The target is the flagellar protein FlbD.

Target sequence: MSHARQVMIELTRLTGETFKLNVLMIEQIQSHPDTTITLVNGKKLVVADTEDEVSERILAVYRSAGFSAVHIETGDKDE

Starting nanobody, numbered sequentially along the chain: QVQLQESGGGLVQAGGSLRLSCAASGRTDSIDVMGWFRQAPGKEREFVAAIFLSSGYTNYADSVKGRFTISRDNAKNTVYLQMNSLKPEDTAVYYCAAIEYSTGSRIRFYWGQGTQVTVSS

In silico complex, binder last:
Amino acid sequence: MSHARQVMIELTRLTGETFKLNVLMIEQIQSHPDTTITLVNGKKLVVADTEDEVSERILAVYRSAGFSAVHIETGDKDE
Amino acid sequence: QVQLQESGGGLVQAGGSLRLSCAASGRTDSIDVMGWFRQAPGKEREFVAAIFLSSGYTNYADSVKGRFTISRDNAKNTVYLQMNSLKPEDTAVYYCAAIEYSTGSRIRFYWGQGTQVTVSS
């Protein structure tokens, strides 16, 4: 079992309540001026986090999931 | 700037298998993730499976773990979804997605047109 990586980020609603969101559901981030996240299912979330904070957390997931994978591709490669 | 073409959908009996394919074309060198989402009639689109193209790391929705496997070709332009032990609840239009994340923290989704999977009891 080597897949402990998370695709979840923590966000804060305007009410102060925190919640977790799968970054793979995030389709768009806009700031007008509050940060609005549009999900692939059409739902929109308004969060207290800045656009930059949300983007940095998403980047951290992409870096973690893409940085040091030990997953070995199934090889049909002849040498 | 990225085009996606799905194939492999169809009608199958419960317990059967299908393999979906998604070929990406256009400016594909900046795609970070490819994956599958699905939408059943009257329901919201939901995440199914994804593969991070550089690392090969995979992630699955709980409802499909152990039954579905995502994989990619050596050129990282085509992904596959092997769907085993299919259930009527898997009936949906399956959409391929490609996700581009640049160093400027921009996220761009590209979507296929979808392919119908119907699982009969």

All structures and effects on binding here are computed predictions, not measurements.

How does swapping the binder's tyrosine 57 to leucine and isoleucine 99 to proline affect binding?

Result: Negative, by prediction. Leu57 in CDR2 still reaches target His3 and Ala65, but the binder shifts and its Trp111 loses a hydrogen bond to target Glu27. Proline may distort the base of CDR3, though either swap could be responsible.

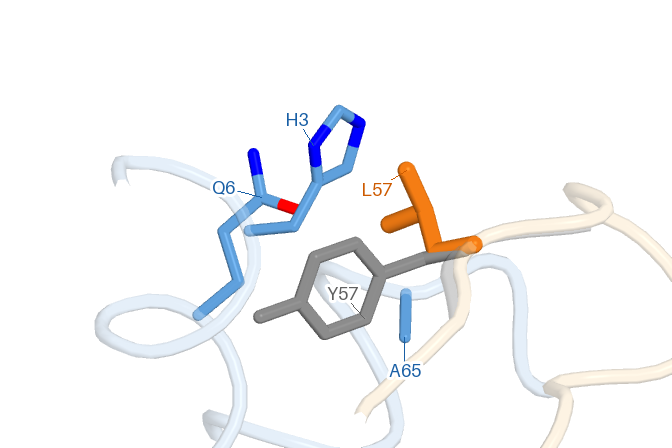
Tyrosine 57 (gray, overlaid on the new pose) to leucine (orange), with target His3, Gln6 and Ala65 in blue. Dashes in these pictures mark polar contacts in a single prediction; the discussion ignores those that don't recur across predictions.

Would I regret ordering phenylalanine 52 to tyrosine, glycine 56 to phenylalanine and tyrosine 101 to arginine?

Result: Probably; predicted binding gets far worse. In the parent sequence, Phe52 and Tyr101 both lie against target Tyr62. Added polarity and charge may suit that hydrophobic surface poorly, but the candidate cannot be placed reliably.

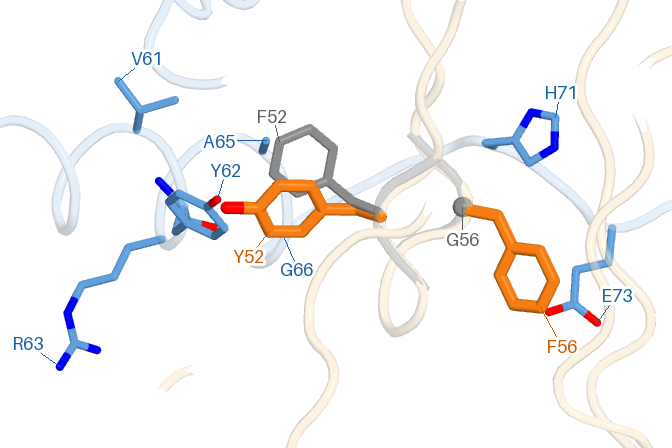
Phenylalanine 52 to tyrosine and glycine 56 to phenylalanine, overlaid on the earlier pose near target Tyr62 and Ala65.

Phenylalanine 52 to isoleucine with serine 105 to asparagine: good idea or bad?

Result: Bad idea; modelled binding drops sharply. Binder Phe52 spans target Val7, Tyr62 and Ala65, which a smaller, branched side chain may fail to do. With no dependable pose, that remains an inference.

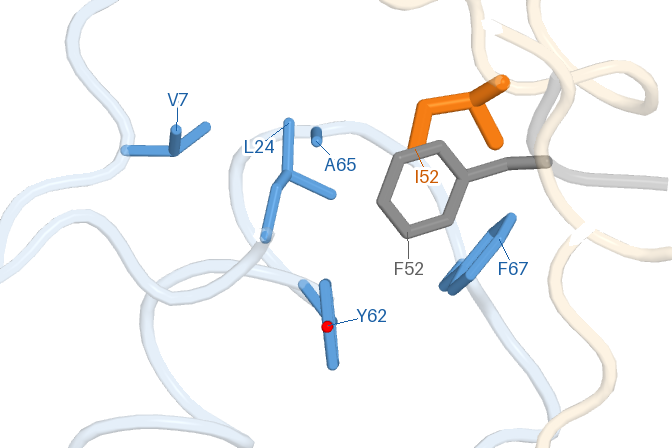
Phenylalanine 52 to isoleucine, near target Val7, Tyr62 and Ala65.

Might you tell me whether asparagine 59 to glycine with phenylalanine 109 to tyrosine makes a weaker or stronger binder?

Result: Far weaker, by prediction. The parent's Asn59 touches target Val7, and its Phe109 meets target Ile26, Glu27 and Val40. Glycine removes a side chain and tyrosine adds a hydroxyl, but the uncertain pose leaves the cause open.

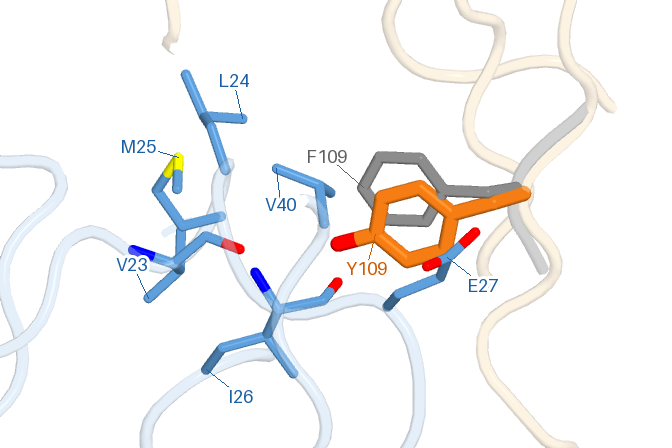
Phenylalanine 109 to tyrosine, overlaid on the earlier pose near target Ile26, Glu27 and Val40.

Does phenylalanine 52 to methionine with tyrosine 57 to phenylalanine retain, exceed or fall short of the parent's binding?

Result: It is predicted to fall far short. Both new CDR2 side chains are hydrophobic, yet no convincing complex emerges. The target patch around Tyr62 may need the flat ring of binder Phe52, though the hydroxyl lost at 57 could also matter.

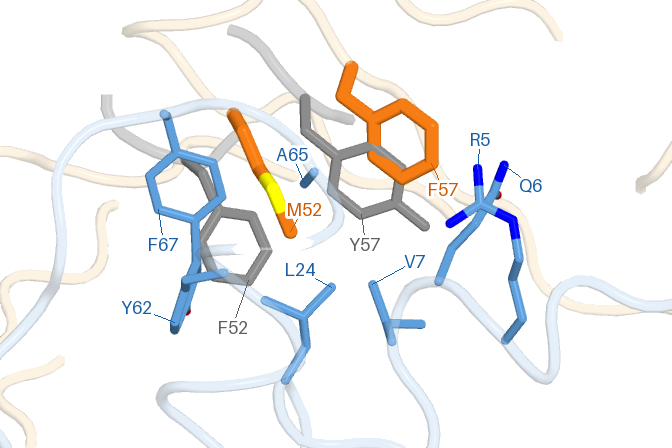
Tyrosine 57 to phenylalanine and phenylalanine 52 to methionine, near target Arg5, Val7 and Tyr62.

How would you rate isoleucine 99 to methionine with tyrosine 101 to tryptophan?

Result: Most likely harmful to predicted binding. Tyr101 in CDR3 rests on the target helix at Ile58 and Tyr62, where tryptophan may be too bulky. The new contacts are too uncertain to tell.

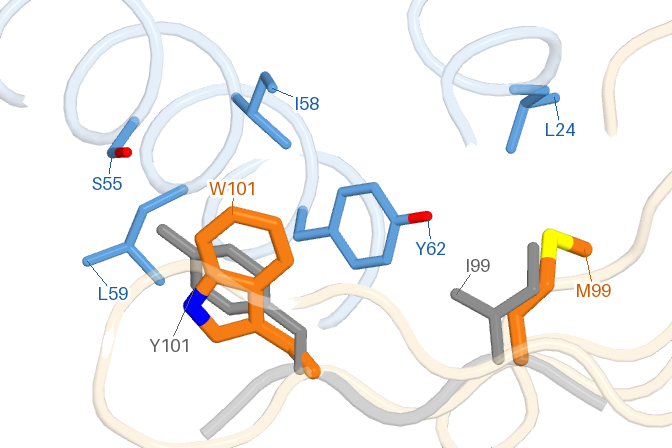
Tyrosine 101 to tryptophan and isoleucine 99 to methionine, near target Leu24, Ile58 and Tyr62.

What is the effect of the binder's serine 55 to glycine, isoleucine 99 to valine and serine 105 to alanine?

Result: Negative, as computed. Binder Ser55 hydrogen-bonds to the backbone of target Ala65 and touches Gly66 and Ala69, whereas Gly55 and Val99 make no lasting contact. Trimming these side chains seems to give up interactions for little return.

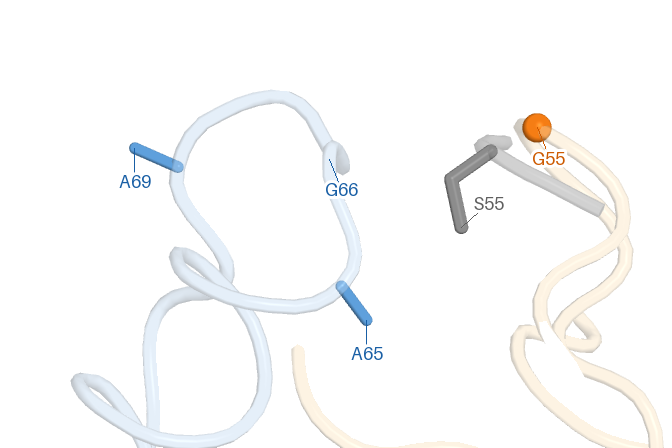
Serine 55 to glycine, near target Ala65, Gly66 and Ala69.

Would I regret ordering the binder with serine 55 to threonine and phenylalanine 109 to histidine?

Result: No, predicted binding improves. Thr55 preserves the hydrogen bond to target Ala65. His109 stays against target Glu27 and Val40 and adds a hydrogen bond to the Leu24 backbone, which phenylalanine's ring cannot make. Binder Ser105 also pairs backbones with target Ile29. These gains plausibly outweigh the lost bond from binder Trp111 to target Glu27. This becomes the parent sequence.

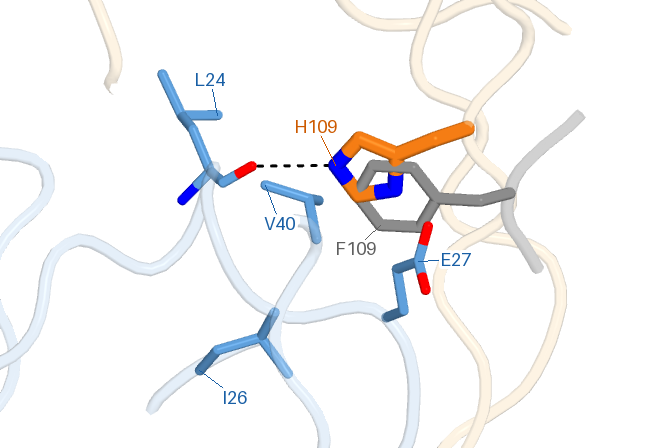
Phenylalanine 109 to histidine, near target Leu24, Glu27 and Val40.

Alanine 50 to tyrosine with arginine 106 to glutamate: good idea or bad?

Result: Bad idea; expected binding plunges. No reliable pose emerges, but tyrosine may crowd target Leu24, which alanine only grazes, and glutamate may repel target Glu27.

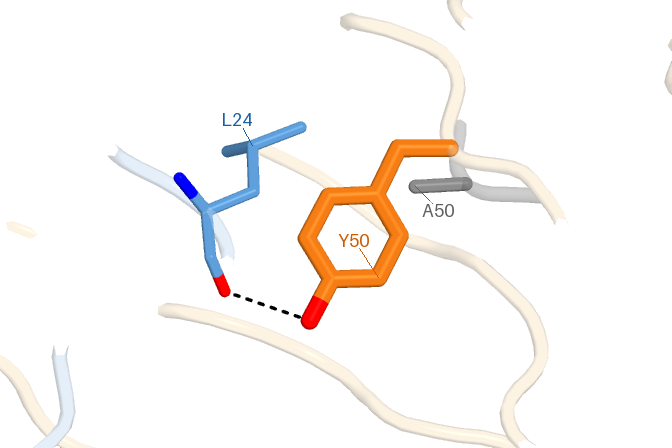
Alanine 50 to tyrosine, near target Leu24.

Might you tell me whether threonine 55 back to serine, with serine 105 to threonine, makes a weaker or stronger binder?

Result: Stronger, by prediction. Binder position 55 keeps its contacts. Thr105 retains the backbone bond to target Ile29 and also reaches Glu51, so its extra methyl may improve the fit. This candidate is carried forward as the parent sequence.

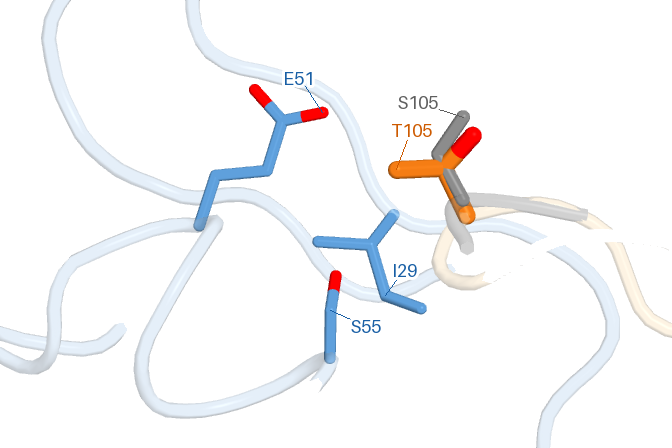
Serine 105 to threonine, near target Ile29, Glu51 and Ser55.

Does aspartate 32 to asparagine with tyrosine 57 to lysine retain, exceed or fall short of the parent's binding?

Result: Its computed binding falls far short. Asn32 in CDR1 still touches target Tyr62, while Lys57 trades a hydrogen bond with the target's Arg5 backbone for one with the Ser64 backbone. Both swaps make the binder more positive, perhaps unfavorably near target Arg5 and Arg63.

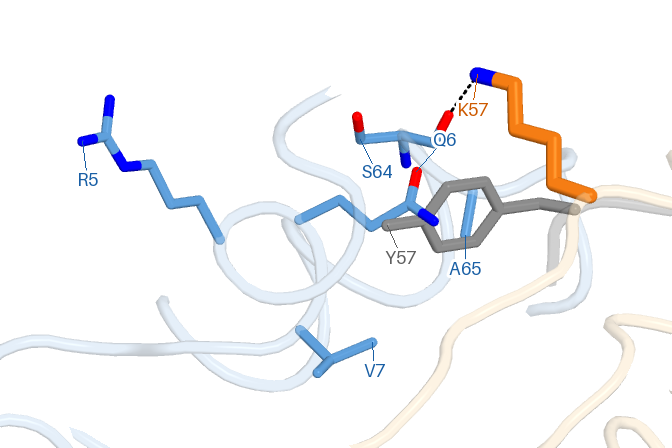
Tyrosine 57 to lysine, near target Arg5, Ser64 and Ala65.

How would you rate valine 33 to histidine with phenylalanine 52 to isoleucine?

Result: Very harmful, according to the prediction. Binder Val33 sits against target Leu24, an unpromising neighbor for polar histidine, and the ring at 52 is gone again. Either could explain why the candidate finds no clear placement.

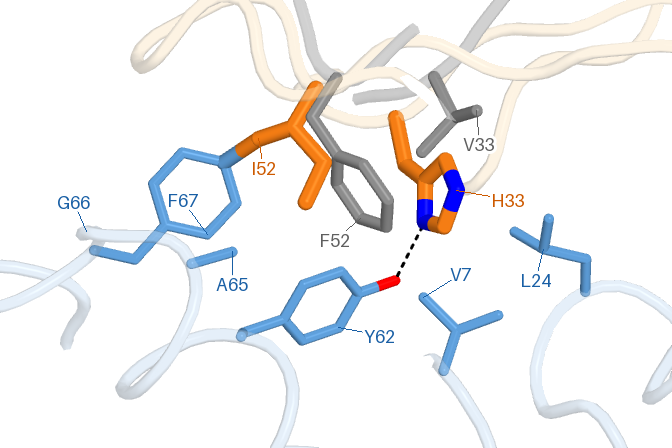
Phenylalanine 52 to isoleucine and valine 33 to histidine, near target Val7, Leu24 and Tyr62.

What is the effect of tyrosine 101 to leucine with glycine 104 to proline?

Result: Negative, as modelled. Leu101 keeps target Tyr62 and gains Phe67, but lets go of Ile58 and Leu59. Pro104 touches target Ser55 and Leu59 without glycine's backbone hydrogen bond to that serine. Both may loosen CDR3's hold on the helix.

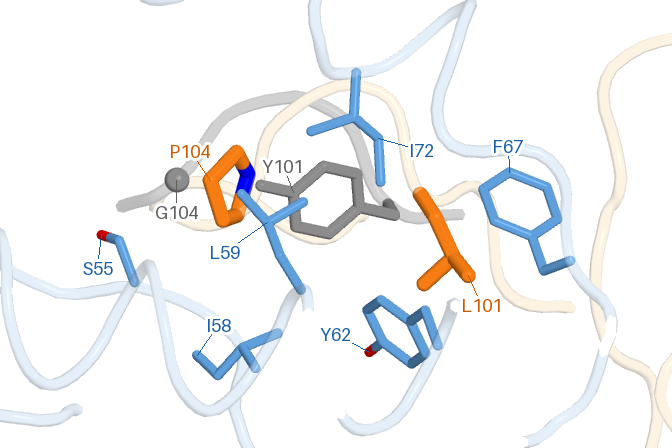
Tyrosine 101 to leucine and glycine 104 to proline, near target Ser55, Ile58, Leu59 and Tyr62.

Would I regret ordering serine 54 to aspartate, tyrosine 101 to valine and histidine 109 to tyrosine?

Result: Probably; predicted binding gets much worse. Tyr109 hydrogen-bonds to the target backbone at Leu24 and Ile26, but Asp54 finds no partner and Val101 reaches only target Tyr62. Binder Val33 and Ile99 also leave target Leu24, so lost packing may outweigh the extra bond.

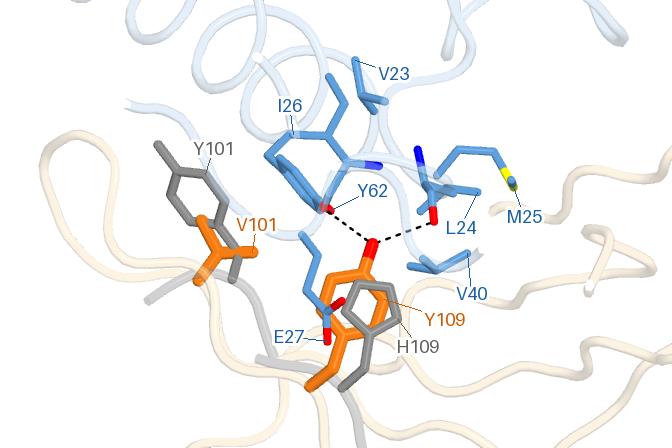
Histidine 109 to tyrosine and tyrosine 101 to valine, near target Leu24, Ile26 and Tyr62.

Valine 33 to phenylalanine with threonine 105 to phenylalanine: good idea or bad?

Result: Bad idea; computed binding drops steeply. Binder Val33 already meets target Leu24, and Thr105 meets target Ile29 and Glu51. Large rings may not fit there, though no trustworthy pose confirms it.

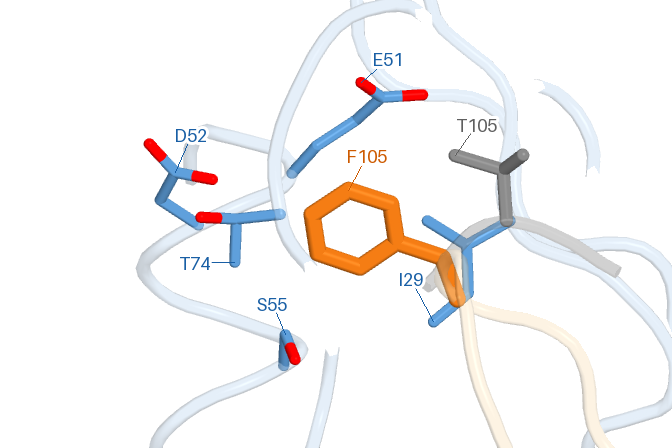
Threonine 105 to phenylalanine, near target Ile29 and Glu51.

Might you tell me whether the binder is weaker or stronger with serine 55 to aspartate, tyrosine 57 to asparagine and serine 102 to isoleucine?

Result: Stronger, by prediction. Asp55 exchanges the hydrogen bond to target Ala65 for a salt bridge with Arg5, and Asn57 bonds to the target backbone at His3 instead of Arg5. Binder Asp32 gains a salt bridge with target Arg63, while Ile102 makes no consistent contact. Better charge pairing is a plausible cause, although no swap is isolated. All three are kept.

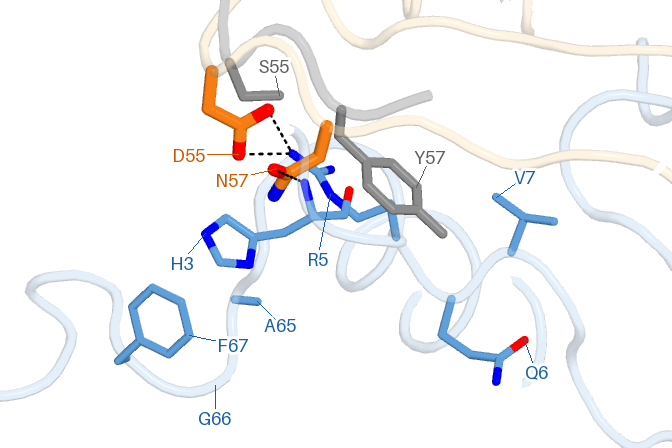
Tyrosine 57 to asparagine and serine 55 to aspartate, near target His3, Arg5 and Ala65.

That candidate is the best overall, with far better predicted binding than the start. It carries Asp55, Asn57, Ile102, Thr105 and His109.

Final sequence: QVQLQESGGGLVQAGGSLRLSCAASGRTDSIDVMGWFRQAPGKEREFVAAIFLSDGNTNYADSVKGRFTISRDNAKNTVYLQMNSLKPEDTAVYYCAAIEYITGTRIRHYWGQGTQVTVSS

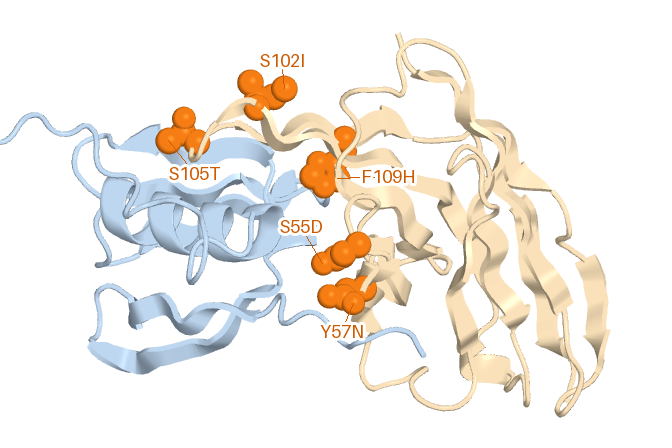
The final complex, with the target pale blue, the binder pale orange and the changed side chains as orange spheres.

What does FlbD want from a binder?

The predictions favor a hydrophobic center: aromatic Phe52 against target Val7 and Val61, Tyr101 along target Ile58, Leu59 and Tyr62, and aliphatic Val33 and Ile99 bridging target Leu24 and Tyr62. The framework's Phe37, Phe47 and Trp111 add packing on target Met25, Leu24 and Val40.

Around that center they favor acidic binder residues at 32, 44 and 55, facing target Arg63, Lys43 and Arg5, and side chains at 57, 59 and 109 that hydrogen-bond to the target backbone. Compact Thr105 and Ile107 pair their backbones with the target strand at Ile29 and Glu27.

They disfavor replacing binder Phe52 or Tyr101, adding rings at 33, 50 or 105, placing lysine at 57, and putting proline at 99 or 104. Every candidate combines swaps, so each of these preferences is an inference.